Interviewer: The target is a bacterial PIN domain nuclease: MGEVRYLLDTHTFLWWAFDSPELSKRARSLIADRGNQIFVSSASGWEICTKFRLGRLPDARLLVQDLAGWIQKAGLSELKIGLEHAQRAGLFEQPHRDPFDRMIAAQSLVEGMPVIGKDEALAAFGVRLVW

The starting design is a 70-residue minibinder: QKFTADHVQRARFTLMLGEEAKTAPESIEFVKRIARRRLRITKAARVDPEDEALHAEYIRRLEKILEELS

The predicted pose of the binder on its target:
């Protein structure tokens, strides 16, 4: 009976952090609702830092210097990767190759958290998407 | 749209990005774009009487951070 828990996919976190018009009104309302606990995966941290290092996400420069601090400042919670998450992500039969999306999907299913995101590829894993 | 907790949360985060940009020159123009957009959204919001002081304070802080980054 606790607060409702949601997991952000990586793009949703970035769009929120940068106040992007790409963020839907529904996503914005869910993140702002104090009755909800909003999580960002450690996998999203890995994805952001990887893309920044490769020059694919230069706008993340401020974030990558202290992702944990920025997650805390945003009032969000980190969802750490556990072995059960990793096992589920590795065992998906679906042909989706993106390891970050597989991990986010696995964490969503293991923890029973809907994902706030628009990437319909996550739905193929059985994830509940909200957008 | 009504000035709500979402506007406050967004404005506060934007102001924190602005403070960090003061010592990160490569980020200044990106953060200024975010702050300008948030200022426009905040100015356009409808405001209940009990929130008028808070609304004015966030406009002032957003204007100040933009001036400081200029």
């Amino acid at each position: 009976m606790g607060e409702v828990r949601y997991l952000l996919d990586t793009h949703t976190f970035l769009w929120w952090a940068f106040d992007s018009p790409e963020l839907s009104k529904r996503a914005r309302s869910l993140i702002a609702d104090r009755g909800n606990q909003i999580f960002v995966s450690s996998a999203s941290g890995w994805e952001i830092c990887t893309k920044f290092r490769l020059g694919r996400l230069p706008d993340a420069r401020l974030l990558v210097q202290d992702l944990a601090g920025w997650i805390q400042k945003a009032g969000l919670s980190e969802l750490k990767i556990g072995l059960e998450h990793a096992q589920r992500a590795g065992l998906f039969e679906q042909p989706h190759r993106d390891p970050f999306d597989r991990m986010i999907a696995a964490q969503s299913l293991v923890e029973g958290m809907p994902v706030i995101g628009k990437d319909e590829a996550l739905a193929a894993f059985g994830v509940r998407l909200v957008w | 749209q009504k000035f709500t907790a979402d506007h406050v949360q967004r404005a506060r985060f934007t102001l924190m990005l602005g403070e960090e940009a003061k010592t990160a020159p490569e980020s200044i123009e990106f953060v200024k774009r975010i702050a300008r957009r948030r200022l426009r959204i905040t100015k356009a919001a409808r405001v209940d009487p009990e929130d008028e002081a808070l609304h004015a304070e966030y406009i002032r802080r957003l204007e100040k951070i933009l001036e400081e980054l200029s």

How does it sit?

Designer: The structures and binding effects here all come from computation, not measurement. The binder's first helix lays F13, M16 and L17 against a largely hydrophobic patch around target W70, while its R10 reaches target W16 and D19. On the second helix, F30 and I34 cover target F18, and R37 and R38 approach target D19. This design is our initial baseline.

Interviewer: What happens with R10N+A21E?

Designer: Binder R10 hydrogen-bonds to the backbone of target W16 and A17 and forms a salt bridge with target D19; binder A21 grazes target L62. Computed binding goes down sharply, and the mutant has no reliable placement. Asparagine may be too short for those partners, or glutamate may suit the leucine poorly.

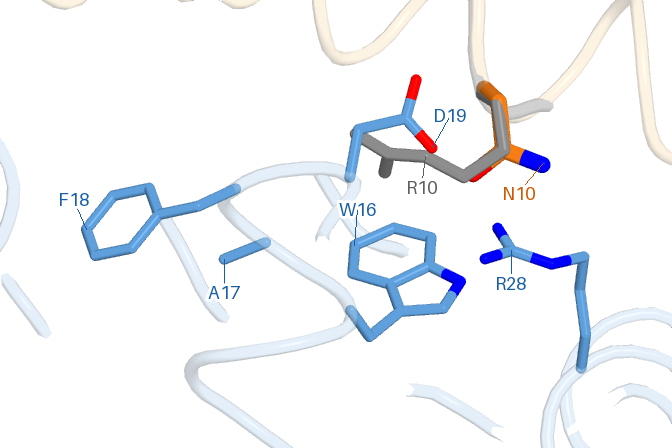
R10N laid onto the baseline pose near target W16, A17, D19 and R28, with the old side chain gray, the new one orange and target residues blue. Each close-up shows one of several predicted models, with close polar atoms joined by dashes; the text counts only contacts that most of the models share.

Interviewer: And L17A+A24R?

Designer: Binder L17 rests on target W70, and A24, in the loop between the helices, skims target L62. Predicted affinity falls steeply. The alanine still touches W70 and the arginine hydrogen-bonds to target Q65, but binder F13 loses target K73 and R10 loses its bond to target A17. Thinner hydrophobic packing is a plausible cause, though neither edit is isolated.

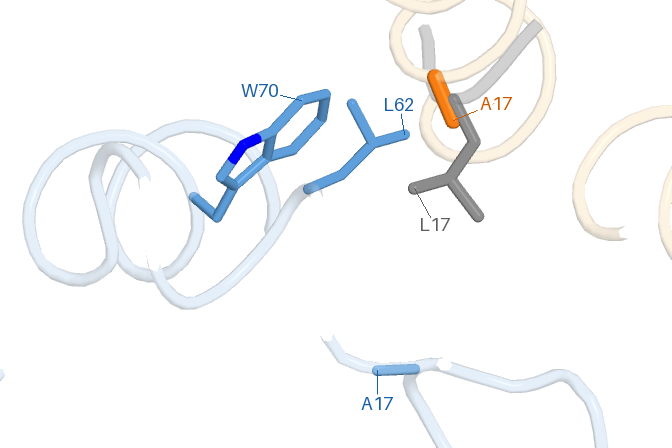
L17A beside target A17, L62 and W70.

Interviewer: What about R38Q, on the second helix?

Designer: Binder R38 makes a salt bridge with target D19, close to the like charge of target R28. Computed binding holds steady. Glutamine hydrogen-bonds to D19 and binder R37 takes up a salt bridge there, perhaps compensating, while bonds from the first helix to the target backbone are lost. R38 stays.

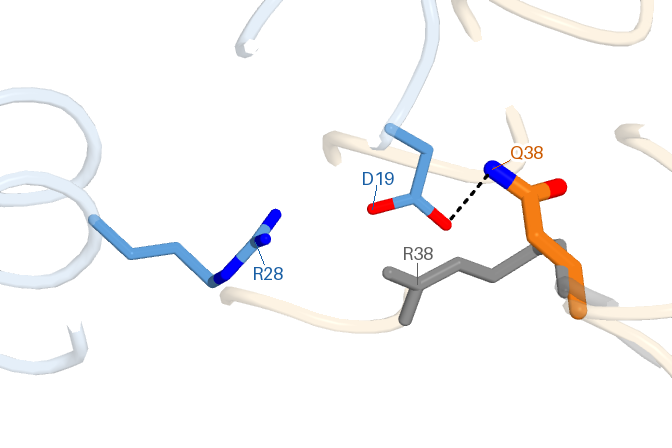
R38Q with target D19 and R28.

Interviewer: What does H7D do?

Designer: Binder H7, on the first helix, has no lasting contact with the target. The edit is predicted to stabilize the complex and joins the baseline. Aspartate makes no lasting contact either, so the interface doesn't explain the gain. A negative charge near a helix's N-terminus can steady it, but that is conjecture here.

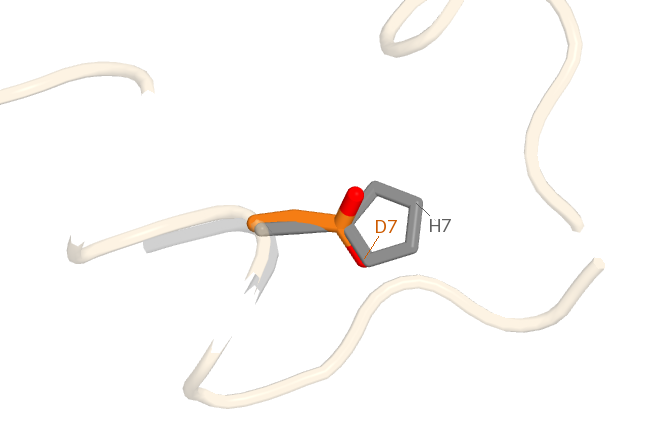
H7D, with no target residue close enough to draw.

Interviewer: How does A24D fare?

Designer: The binder's loop alanine only brushes target L62. The mutant is level with the baseline by the score, so it isn't kept. Aspartate adds a salt bridge to target R61 and a hydrogen bond to target Q65, but such bonds may only repay the cost of shedding water.

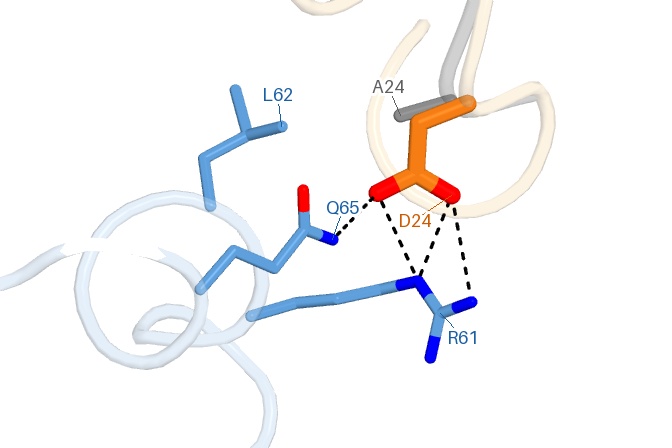
A24D near target R61, L62 and Q65.

Interviewer: And E26A?

Designer: Binder E26, early in the second helix, lies against target R61 and forms a salt bridge with it. Predicted affinity hardly moves, and E26 remains. Alanine keeps the contact without the charge, suggesting that the bridge contributes little.

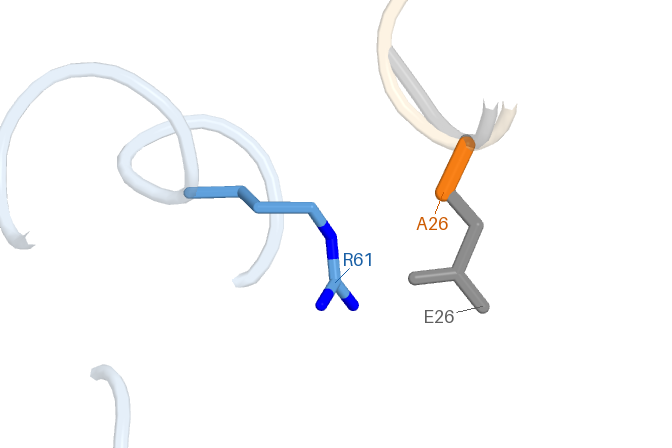
E26A next to target R61.

Interviewer: What comes of Q9N+I34A?

Designer: Binder Q9 leans on target W16, and I34 on target F18. The pair is predicted to destabilize the complex severely. Asparagine has no steady partner, and alanine only just reaches target F18 and D19. Shortening both side chains probably leaves the aromatic rings less well covered, but this mutant can't apportion the loss.

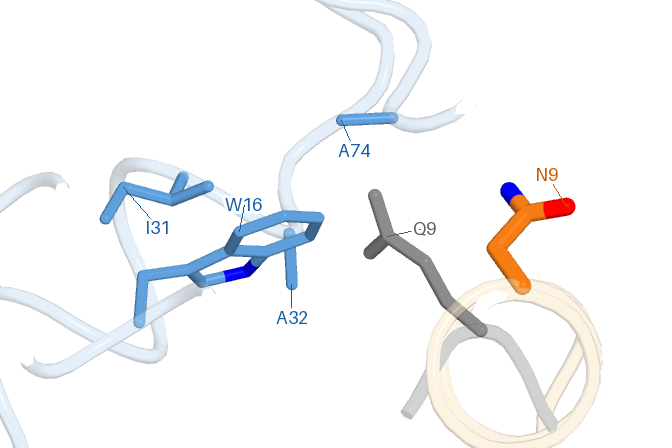
Q9N with target W16, I31, A32 and A74.

Interviewer: And Q9N+R10Q?

Designer: Both binder residues touch target W16, and R10 also has its backbone bonds and the salt bridge to target D19. Computed binding goes up, making H7D+Q9N+R10Q the baseline. N9 merely grazes target A32, while Q10 hydrogen-bonds to target W16, backbone included, and to D19. A neutral amide may suit a spot so near the positive target R28, though the edits share the credit. Since Q9N is tolerated here, I34A becomes the likelier culprit in the previous mutant.

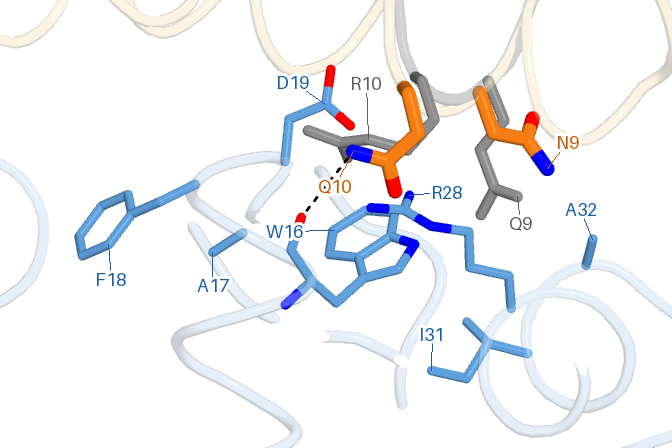
Q9N+R10Q among target W16, A17, D19, R28 and A32.

Interviewer: What does A24S give?

Designer: Binder A24 still makes just a glancing contact with target L62. Computed binding is essentially unchanged, and alanine stays. Serine skims target R61, L62 and Q65, probably too lightly to matter.

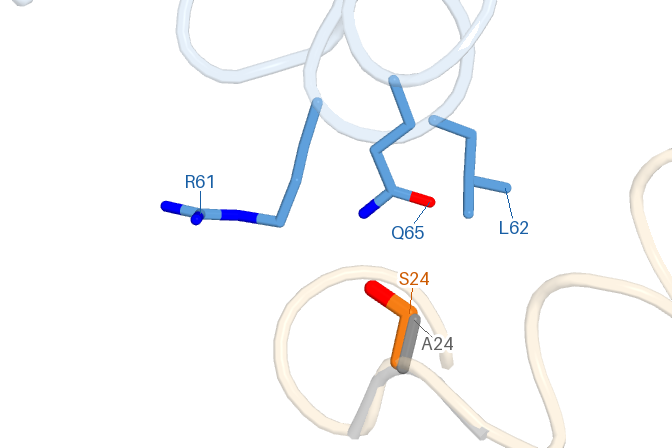
A24S near target R61, L62 and Q65.

Interviewer: How about M16L, on the first helix?

Designer: Binder M16 lies against target W70 and K73. The mutant ties with the baseline by the score and is set aside. Leucine meets the same residues, so a similarly sized hydrophobic side chain seems to serve equally well.

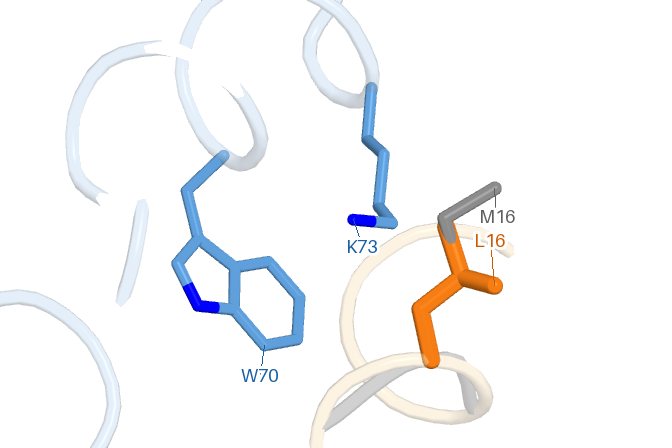
M16L against target W70 and K73.

Interviewer: What follows from E20R+A24D?

Designer: Binder E20 stretches across target L62 and W70, with A24 at the edge of L62. Predicted affinity stays about where it is, and neither edit is adopted. Arginine keeps that packing, both new residues hydrogen-bond to target Q65, and aspartate again pairs with target R61. Extra polar contacts along this rim appear to buy little.

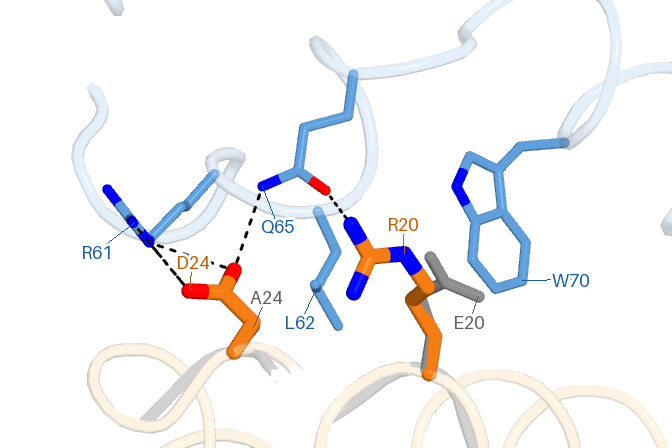
E20R+A24D with target R61, L62, Q65 and W70.

Interviewer: And E26L?

Designer: In this baseline, binder E26 simply rests against target R61. The edit is predicted to leave the complex about as stable, so glutamate stays. Leucine touches R61 as alanine does, suggesting that the position is indifferent to charge and modest changes in size.

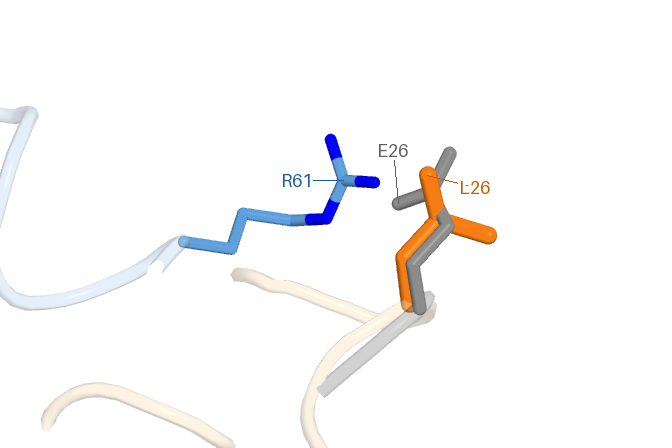
E26L beside target R61.

Interviewer: What happens with L17E+A21W?

Designer: Binder L17 sits on target W70, while A21 scarcely reaches target L62. This mutant is far inferior by the score, and no trustworthy bound arrangement emerges. Glutamate could bury a charge against the aromatic ring, tryptophan could crowd the interface, or both.

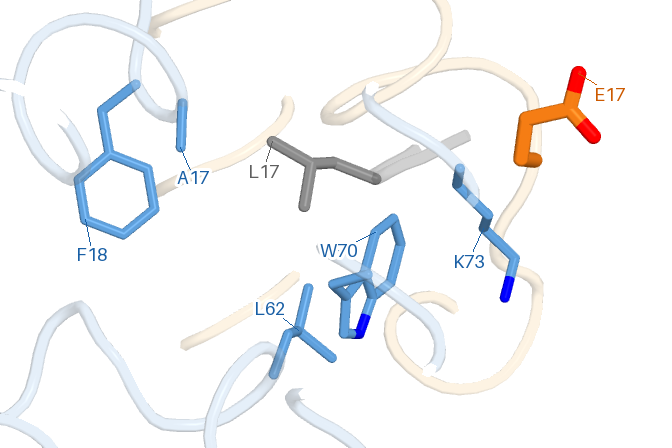
L17E laid onto the baseline pose near target F18, L62, W70 and K73.

Interviewer: What about E20K?

Designer: Binder E20 spans target L62 and W70. Computed binding shows no real change, and the baseline stands. Lysine touches both despite the reversed charge, so the carbon stem that it shares with glutamate and arginine probably makes the contact.

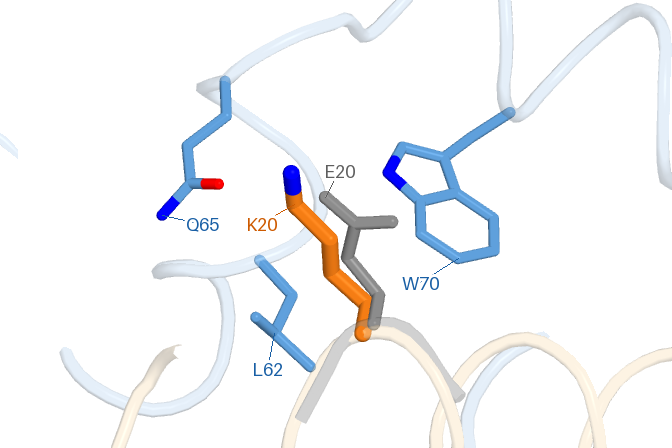
E20K with target L62, Q65 and W70.

Interviewer: And A24V?

Designer: Binder A24 offers only its light touch on target L62. Predicted affinity is much the same, so valine isn't kept. It nestles against target R61 and L62, and binder L17 now reaches L62 too. As with aspartate and serine, the loop may be too peripheral for added contact to pay.

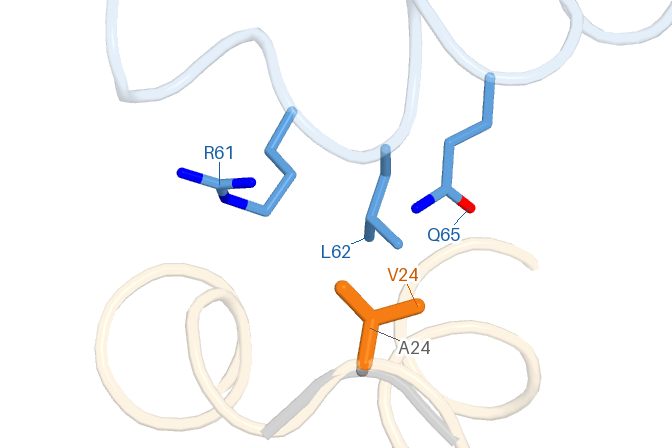
A24V near target R61, L62 and Q65.

Interviewer: How does D6T+F13N turn out?

Designer: Binder D6 touches target A32, and F13 sits among target W16, A17, W70, K73 and A74. The mutant is comparable to the baseline by the score and isn't carried forward. Threonine contacts target R28 instead. N13 still touches target W16 and W70, and both it and binder N9 hydrogen-bond to W16. Those bonds may offset the lost aromatic packing, though F13N alone is untested.

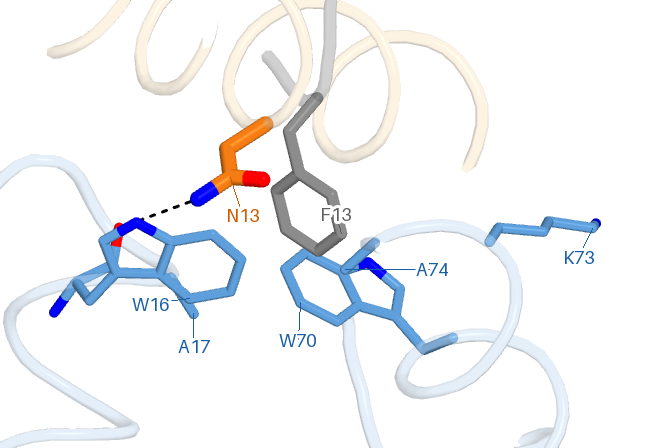
F13N among target W16, A17, W70, K73 and A74.

Interviewer: What does E20R+I28K do?

Designer: Binder E20 lies over target L62 and W70, whereas I28, on the second helix, makes no steady target contact. Computed binding is about even, leaving the baseline in place. Arginine again keeps the packing and bonds to target Q65, and lysine finds no partner. That fits the idea that charge matters little at binder position 20.

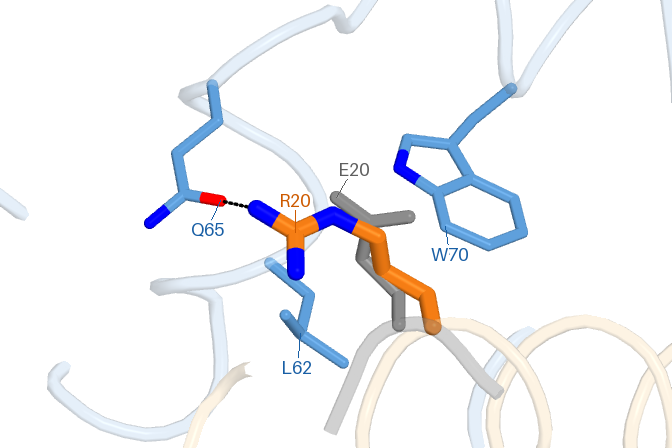
E20R with target L62, Q65 and W70.

Interviewer: And R38F?

Designer: Binder R38 pairs with target D19, near target R28. Predicted affinity falls drastically, and the mutant finds no dependable binding position. Glutamine is tolerated here in an earlier baseline, so the trouble is probably more than lost charge: a bulky ring can't offer the aspartate a hydrogen bond.

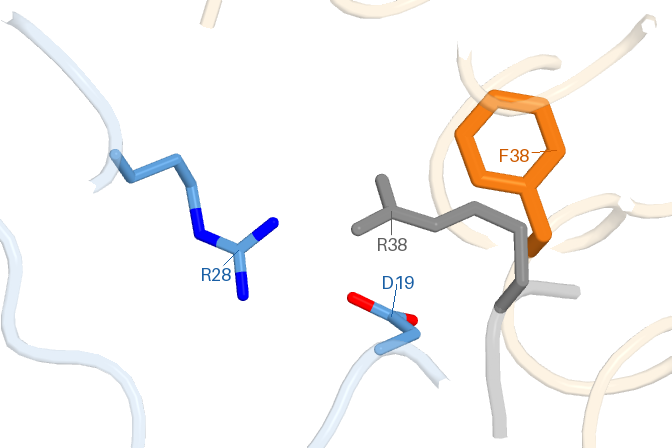
R38F laid beside target D19 and R28.

Interviewer: Which design is best overall?

Designer: H7D+Q9N+R10Q, which is superior to the start by the score and has a confidently predicted interface: QKFTADDVNQARFTLMLGEEAKTAPESIEFVKRIARRRLRITKAARVDPEDEALHAEYIRRLEKILEELS

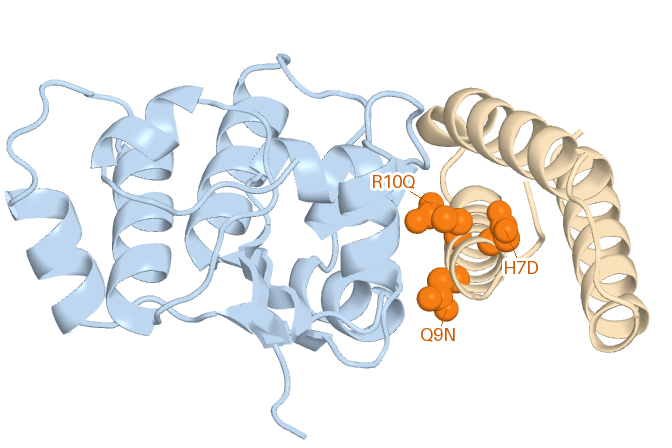
The final complex, with the target pale blue, the binder pale orange and the side chains that differ from the start as orange spheres.

Interviewer: What does this target want from a binder?

Designer: The predictions favor hydrophobic cover for target W70 and F18, supplied by binder F13, M16, L17, F30 and I34. Leucine can replace M16, and F13 can give way to asparagine, at least alongside D6T. Mutants that shrink L17 or I34, or charge L17, fare much worse in computed binding, although each carries a second edit.

Around target W16 and D19, they favor long hydrogen-bonding side chains: glutamine at binder position 10, paired with N9, and arginine or glutamine at 38, where phenylalanine should be avoided. They also favor aspartate at binder position 7, for reasons the contacts don't reveal.

Keeping binder A21 small is prudent, since both replacements occur in mutants that lose their predicted placement. Binder positions 20, 24 and 26 accept varied side chains, but extra contacts with target R61, L62 and Q65 bring no clear predicted gain.